Mutations in a minibinder against a RimJ/RimL acetyltransferase

The target was a RimJ/RimL family protein N-acetyltransferase from Flavobacteriaceae.

Target sequence: MSFDRQPTLENDLISLRPLLPQDFDSLYEVAADSLIWEQHPDKERCTMSGFTSFFNESLSSKGALLIFDKESGKLIGSSRFNLLEDAPDAVEIGWTFLSRSYWGGPYNKSSKQLMISYGLRFVKEILLFVDRDNVRSQRAVEKLSVLDGIELTVDHSFQKFGDNIVYKIRKLKLT

Starting minibinder sequence: MRGKYDSLFEAYVESPGFSEEAFERFAESIVQRFYDRGEDRDAELFAREFAAFLEEYRAREGARQR

In silico complex, binder last:
Amino acid sequence: MSFDRQPTLENDLISLRPLLPQDFDSLYEVAADSLIWEQHPDKERCTMSGFTSFFNESLSSKGALLIFDKESGKLIGSSRFNLLEDAPDAVEIGWTFLSRSYWGGPYNKSSKQLMISYGLRFVKEILLFVDRDNVRSQRAVEKLSVLDGIELTVDHSFQKFGDNIVYKIRKLKLT
Amino acid sequence: MRGKYDSLFEAYVESPGFSEEAFERFAESIVQRFYDRGEDRDAELFAREFAAFLEEYRAREGARQR
């Protein structure tokens, strides 16, 4: 499979590019805001130790991207493509966070649109796993249903993954 | 305590614009951030793993230049 999980992508609002090890300090400046992680099960990502572990995993995944605001040029967050051994026709999008000043606007939807459109060129399905108690992220994913040309559903067959809600996104083939 | 940061170090030496001087400054910056946050054990672990990795990396490069 020639799915490059670290593309360079852009639209009018944002640009995405591969995570590099030199991005450590700039990404930590975003992640160090503890309120980003308030509803997340891994709240230690705002600490130096927790972030260093998160960053190392992001690099080793070969799927992590940085998110930039095109107008200001600011790094505003990160997201990741993750391959699933048991689902070769799918890819997971997750590990997403944004600076809190970018919450509630078009930026999460815009970044997800870029990644979803790209990923669906290579796989049949996008999967997103959201903790049952992370209501903010559940609402953010559910808003993706407004994207043109896609169908979003809840995948009840993933019950063995415990406390996660699983969202599935496919191309809408017949209109 | 081995290998916690190996993926980071391997990614760095394969990254565009790599130089050993920049790599050493990068590692020093991270060690200092650990100390600034009061995470001394993690600072010491990171520094130890970096030194071991750099020694191994230099040996690899010496063999390749033959």
């Amino acid at each position: 499979m020639s799915f490059d999980r670290q593309p360079t992508l852009e639209n009018d609002l944002i640009s995405l590019r591969p995570l590099l090890p030199q991005d450590f300090d700039s990404l930590y400046e975003v992640a160090a805001d503890s309120l980003i992680w308030e509803q997340h099960p891994d709240k230690e990502r705002c600490t130096m130790s927790g972030f260093t572990s998160f960053f190392n995993e992001s690099l080793s995944s070969k799927g992590a991207l940085l998110i930039f605001d095109k107008e200001s040029g600011k790094l505003i967050g990160s997201s990741r493509f993750n391959l699933l051994e048991d689902a070769p026709d799918a890819v997971e999008i997750g590990w997403t966070f944004l600076s809190r000043s970018y919450w509630g606007g078009p930026y999460n939807k815009s970044s997800k649109q870029l990644m979803i459109s790209y990923g669906l060129r290579f796989v049949k399905e996008i999967l997103l796993f959201v903790d049952r108690d992370n209501v903010r992220s559940q609402r953010a994913v559910e808003k993706l249903s407004v994207l043109d040309g896609i169908e979003l559903t809840v995948d009840h067959s993933f019950q063995k993954f415990g406390d996660n809600i699983v969202y599935k996104i496919r191309k809408l083939k017949l209109t | 305590m081995r290998g916690k940061y190996d993926s980071l170090f391997e990614a760095y030496v394969e990254s565009p614009g790599f130089s050993e001087e920049a790599f050493e400054r990068f590692a020093e910056s991270i060690v200092q951030r650990f100390y600034d946050r009061g995470e001394d054990r993690d600072a010491e672990l990171f520094a130890r793993e970096f030194a071991a990795f750099l020694e191994e990396y230099r040996a690899r490069e010496g063999a390749r230049q033959r």

All structures and binding outcomes here were estimated by computation, and none was measured.

The first mutant put histidine in place of the binder's Tyr5, phenylalanine in place of Leu8 and valine in place of Ser15, which lowered predicted affinity relative to the starting design. Tyr5, in the opening loop, had rested against the target's Thr52. Leu8, in the first helix, had touched the target's Pro21 and Phe55 and made a backbone hydrogen bond to Asn56, while Ser15 had lain against Pro21 and hydrogen-bonded to Gln22. The mutant could not be placed reliably on the target. Crowding by phenylalanine or the loss of the serine hydroxyl may have contributed, but the effects could not be separated.

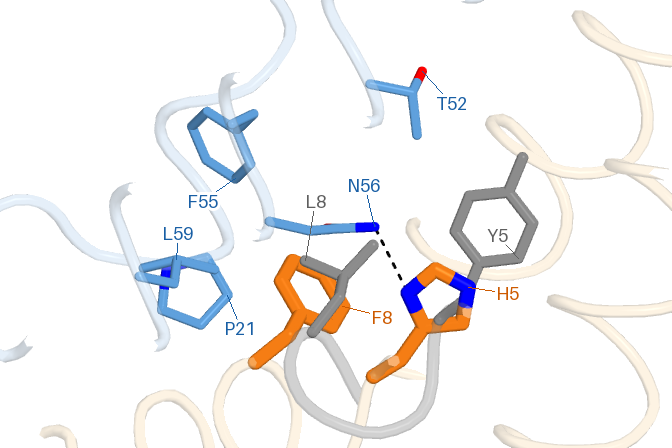
Phenylalanine in place of Leu8 and histidine in place of Tyr5 near the target's Pro21, Thr52, Phe55, Asn56 and Leu59, with old side chains gray, new ones orange and target residues blue. Only one of the repeated predictions is pictured each time, with dashes for its possible hydrogen bonds; the text counts only contacts that most of the models share.

With arginine in place of Glu24, the binder was expected to hold the target about as tightly as the starting design, still the current lead. Neither side chain made a lasting target contact from this spot in the second helix, which probably explains why reversing the charge mattered so little.

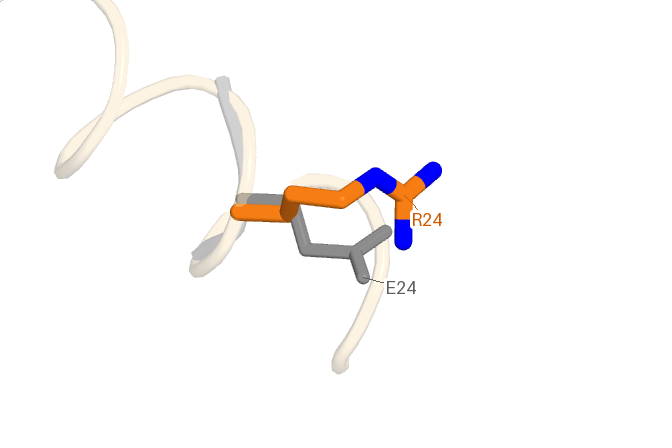
Arginine in place of the binder's Glu24, with no target residue close enough to draw.

Putting threonine in place of Ser15 left modelled binding about the same. Serine had contacted the target's Pro21 and Gln22 from the loop after the first helix, whereas threonine only grazed Pro21. The serine's hydrogen bond therefore seemed dispensable in this setting, and the starting design was kept.

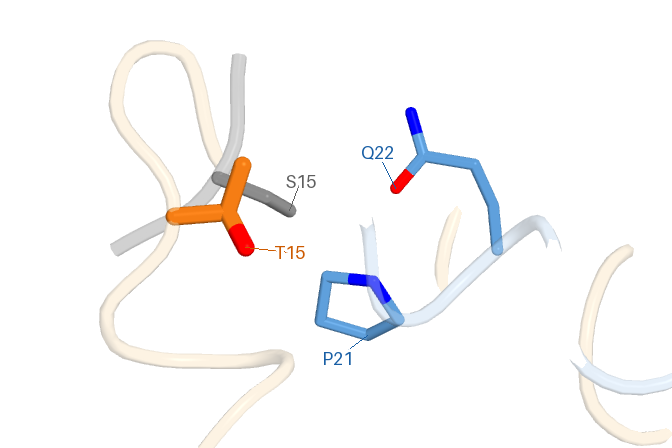
Threonine in place of Ser15, beside the target's Pro21 and Gln22.

A mutant with proline in place of Arg64 underperformed the current lead in the predictions. Arg64, near the end of the binder's third helix, had no stable contact with the target, yet the mutant lacked a dependable bound pose. Proline may have disturbed the helix, but the contacts did not explain the result.

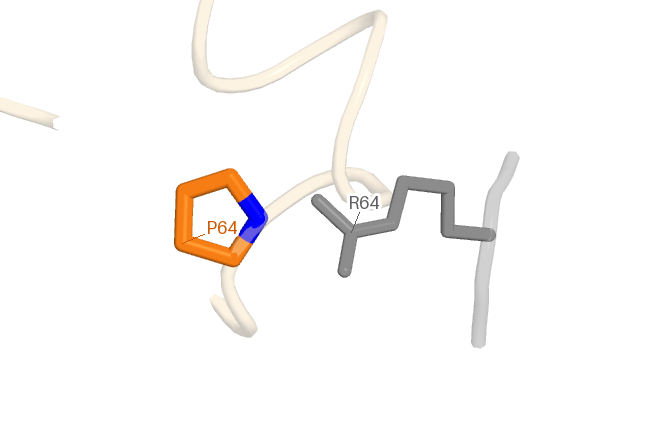
Proline in place of the binder's Arg64, overlaid on the earlier pose, with no target residue near enough to draw.

The binder with leucine in place of both Tyr12 and Ser29, and tyrosine in place of Arg37, was predicted to bind less well than the current lead. Tyr12 had covered the target's Pro21 and Gln22. From the second helix, Ser29 had hydrogen-bonded to the target's Asp25, and Arg37 to its Tyr28. No convincing complex emerged, and with an aromatic contact and two polar ones altered together, no single mutation could be blamed.

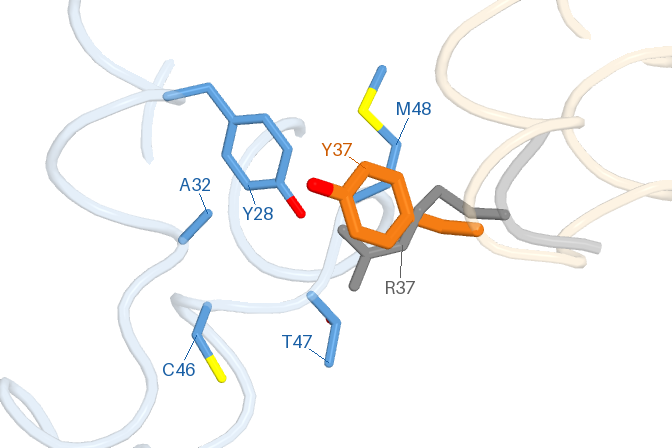
Tyrosine in place of Arg37, among target residues including Tyr28, Thr47 and Met48.

Combining isoleucine in place of Leu8, threonine in place of Ser15 and leucine in place of Phe34 greatly increased predicted affinity. Ile8 kept the backbone hydrogen bond to the target's Asn56 and the contact with Phe55, but traded Pro21 for packing against Asn56 and Leu59. Thr15 both touched and hydrogen-bonded to the target's Gln22. Leu34, in the second helix, retained the contact with the target's Met48 and added Ser49.

Elsewhere, the binder's Ser7 gained a backbone hydrogen bond to the target's Asn56 and settled against Asn56 and Ser60, while Ser29 lost its bond to Asp25. The two new aliphatic side chains may have seated the helices better. Threonine alone had made little difference, so the gain appeared to need at least one of the other mutations. All three were carried forward as the current lead.

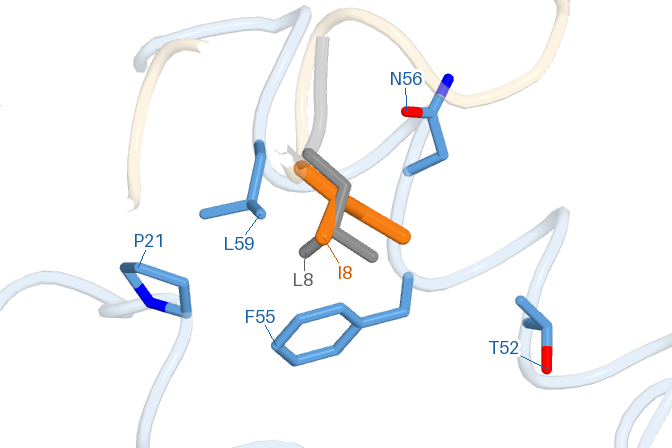
Isoleucine in place of Leu8, with the target's Pro21, Thr52, Phe55, Asn56 and Leu59.

Restoring serine in place of Thr15 was expected to make binding much weaker. Threonine had both packed against and hydrogen-bonded to the target's Gln22, and the serine mutant had no reliable pose. Since these residues had been interchangeable in the starting design, threonine's extra methyl group seemed to matter only alongside the changes at positions 8 and 34.

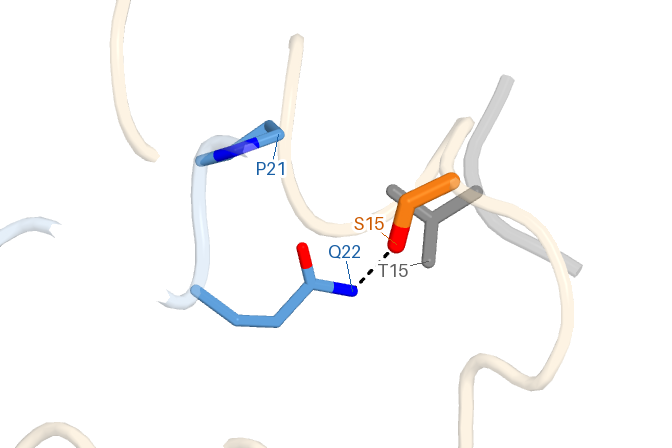
Serine in place of Thr15, near the target's Pro21 and Gln22.

Glycine in place of Ser7, isoleucine in place of Leu34 and histidine in place of Glu39 together weakened modelled binding sharply. Ser7 had engaged the target's Asn56, Leu59 and Ser60, but glycine only brushed the first two. Ile34 kept the target's Met48 and lost Ser49, and the loop residue at position 39 moved from Ser49 to Met48.

The whole binder shifted. Its Ile8 left the target's Asn56 and Leu59 for Phe24, and its Thr15 lost the hydrogen bond to Gln22. New contacts from the binder's Phe26 to Gln22 and from Arg33 to Asp25 evidently did not compensate. Which mutation caused the shift was unclear.

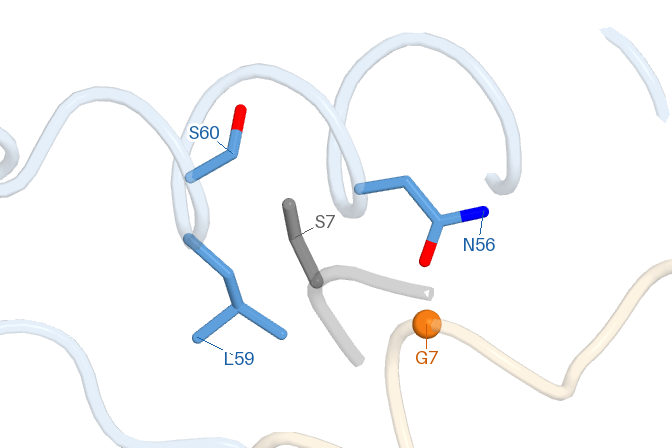
Glycine in place of Ser7, beside the target's Asn56, Leu59 and Ser60.

A mutant with arginine in place of Tyr5 fell far below the current lead in predicted binding. Tyrosine had lain against the target's Thr52, and with arginine no trustworthy pose was found. A flexible, charged side chain was probably a poor substitute for the broad ring.

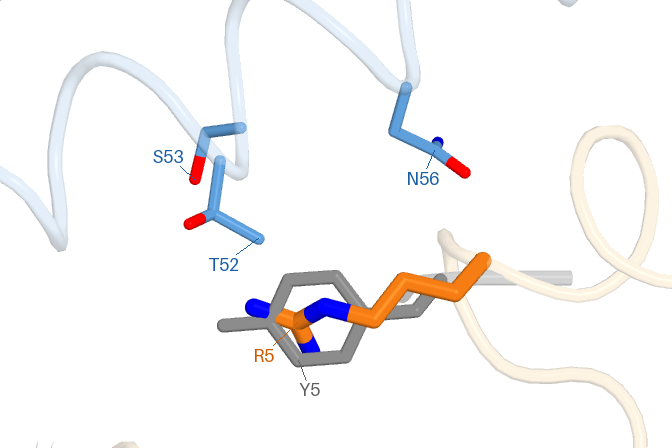
Arginine in place of Tyr5, overlaid on the earlier pose, with the target's Thr52, Ser53 and Asn56.

The binder with histidine in place of Thr15 was also computed to bind far less well. Threonine's contacts with the target's Gln22 gave way to an uncertain pose. Histidine can form hydrogen bonds, but its ring may have been too large here. With the serine result, this suggested a narrow preference for threonine in this lead.

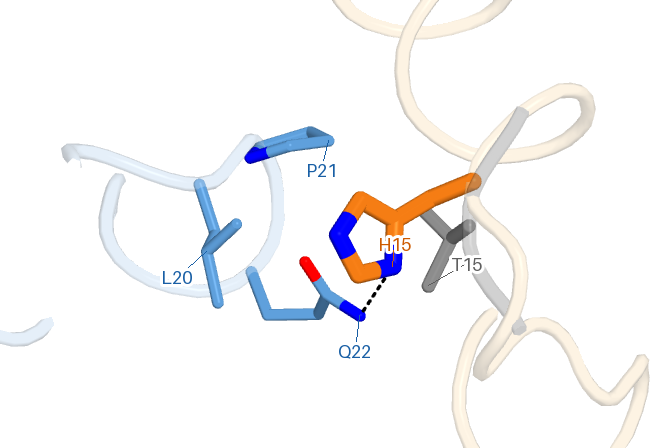
Histidine in place of Thr15, near the target's Leu20, Pro21 and Gln22.

Introducing isoleucine in place of Ala11, tyrosine in place of Arg33 and histidine in place of Asp42 greatly reduced predicted affinity. Ala11 had nestled against the target's Pro21 and Leu59. Arg33 had formed a salt bridge with the target's Asp25 while touching Tyr28 and Met48, and Asp42, in the third helix, had hydrogen-bonded to Ser49. The mutant could not be positioned with confidence. Added bulk at position 11 and the loss of either charged partner were all plausible causes.

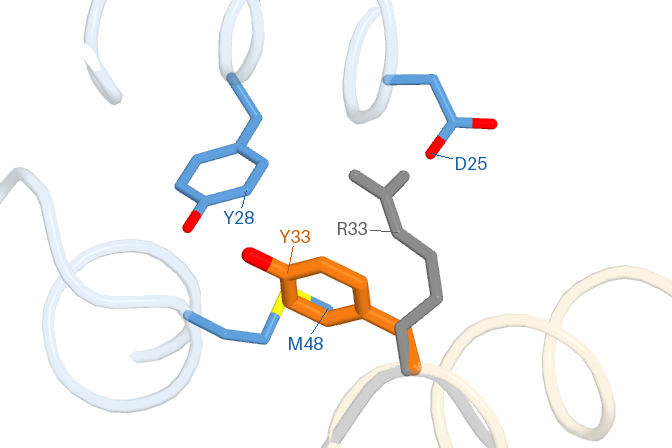
Tyrosine in place of Arg33, overlaid on the earlier pose, with the target's Asp25, Tyr28 and Met48.

With glycine in place of Ser7 as its only mutation, the binder was expected to bind more tightly than the current lead. Glycine gave up serine's packing against the target's Asn56, Leu59 and Ser60 but kept the backbone hydrogen bond to Asn56. The binder's Glu14 gained a salt bridge with the target's Lys62, while Thr15 stopped packing against Gln22. Removing the side chain may have let the first helix settle into a better position. This mutant became the current lead, and it suggested that the earlier loss with Gly7 had involved Ile34, His39 or both.

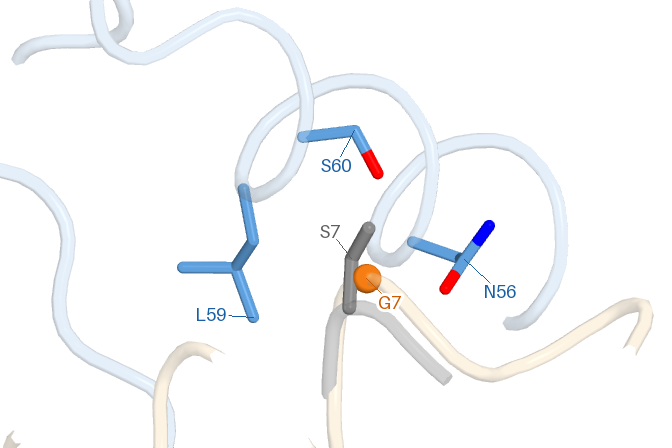
Glycine in place of Ser7, with the target's Asn56, Leu59 and Ser60.

Putting histidine in place of Ile8 made modelled binding much weaker. Isoleucine had packed against the target's Phe55, Asn56 and Leu59, and the histidine mutant had no well-defined pose. A flat, polar ring probably suited this largely hydrophobic patch poorly.

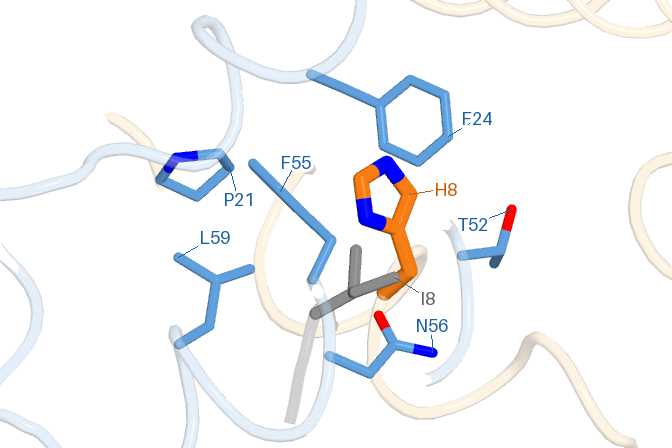
Histidine in place of Ile8, among target residues including Phe55, Asn56 and Leu59.

A mutant with histidine in place of Arg37 outperformed the current lead in the predictions. Arginine had hydrogen-bonded to the target's Tyr28 and touched Met48, whereas histidine kept only the Met48 contact. A compact ring may lie against methionine more readily than a long, charged chain, although no new contact accounted for the gain. His37 was carried forward.

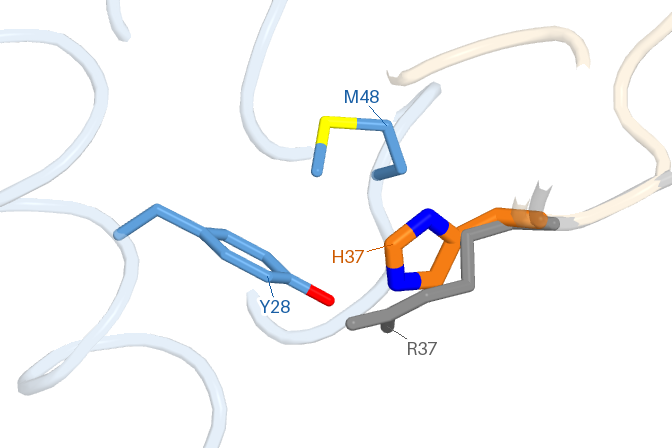
Histidine in place of Arg37, beside the target's Tyr28 and Met48.

The binder with leucine in place of Glu39 was predicted to bind less well than the current lead. Leucine kept the contact with the target's Ser49 and added Met48, but the binder's Leu34 lost Ser49 and its Phe46 lost Thr52. The extra hydrophobic contact seemed to come at the expense of neighboring packing, so Glu39 stayed.

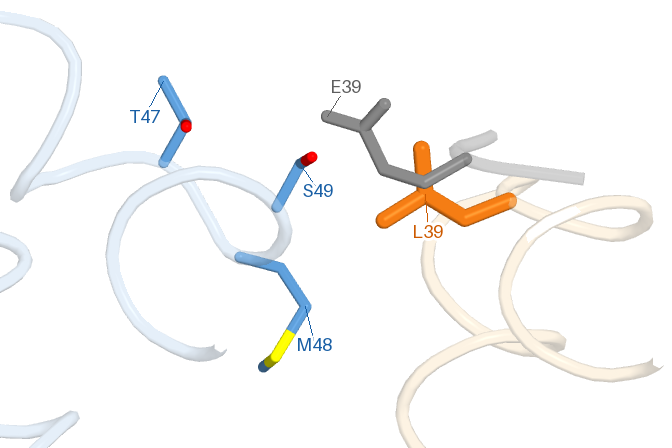
Leucine in place of Glu39, near the target's Thr47, Met48 and Ser49.

The best design overall carried Gly7, Ile8, Thr15, Leu34 and His37. It was predicted to bind far better than the starting design, with a confidently modelled interface.

Final sequence: MRGKYDGIFEAYVETPGFSEEAFERFAESIVQRLYDHGEDRDAELFAREFAAFLEEYRAREGARQR

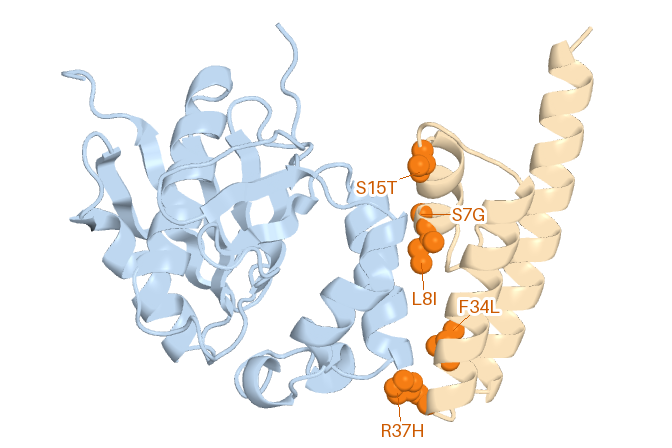
The final complex, with the target pale blue, the binder pale orange and the side chains that differ from the start as orange spheres.

The predictions favored a binder that covered the target's Phe55 and Leu59 with a branched aliphatic side chain, here Ile8, and met Asn56 through backbone hydrogen bonds from positions 4, 7 and 8, with glycine preferred to serine at 7. The binder's Ala11, Tyr12, Phe26 and Ile30 supplied nonpolar cover around the target's Pro21 and Phe24, and the rings of Tyr5 and Phe46 lay against Thr52. Around the target's Met48 and Ser49, the favored arrangement was the binder's Leu34, His37, Glu39 and Asp42. Salt bridges joined the binder's Arg33 to the target's Asp25 and its Glu14 to Lys62. Threonine was preferred at position 15 once Ile8 and Leu34 were present, though it had no steady contact in the final model.

The predictions argued against arginine at binder position 5, histidine at 8 or 15, leucine at 39 and proline at 64. They did not require the hydrogen bond to the target's Tyr28, and they favored keeping the surrounding packing intact over adding one more hydrophobic contact.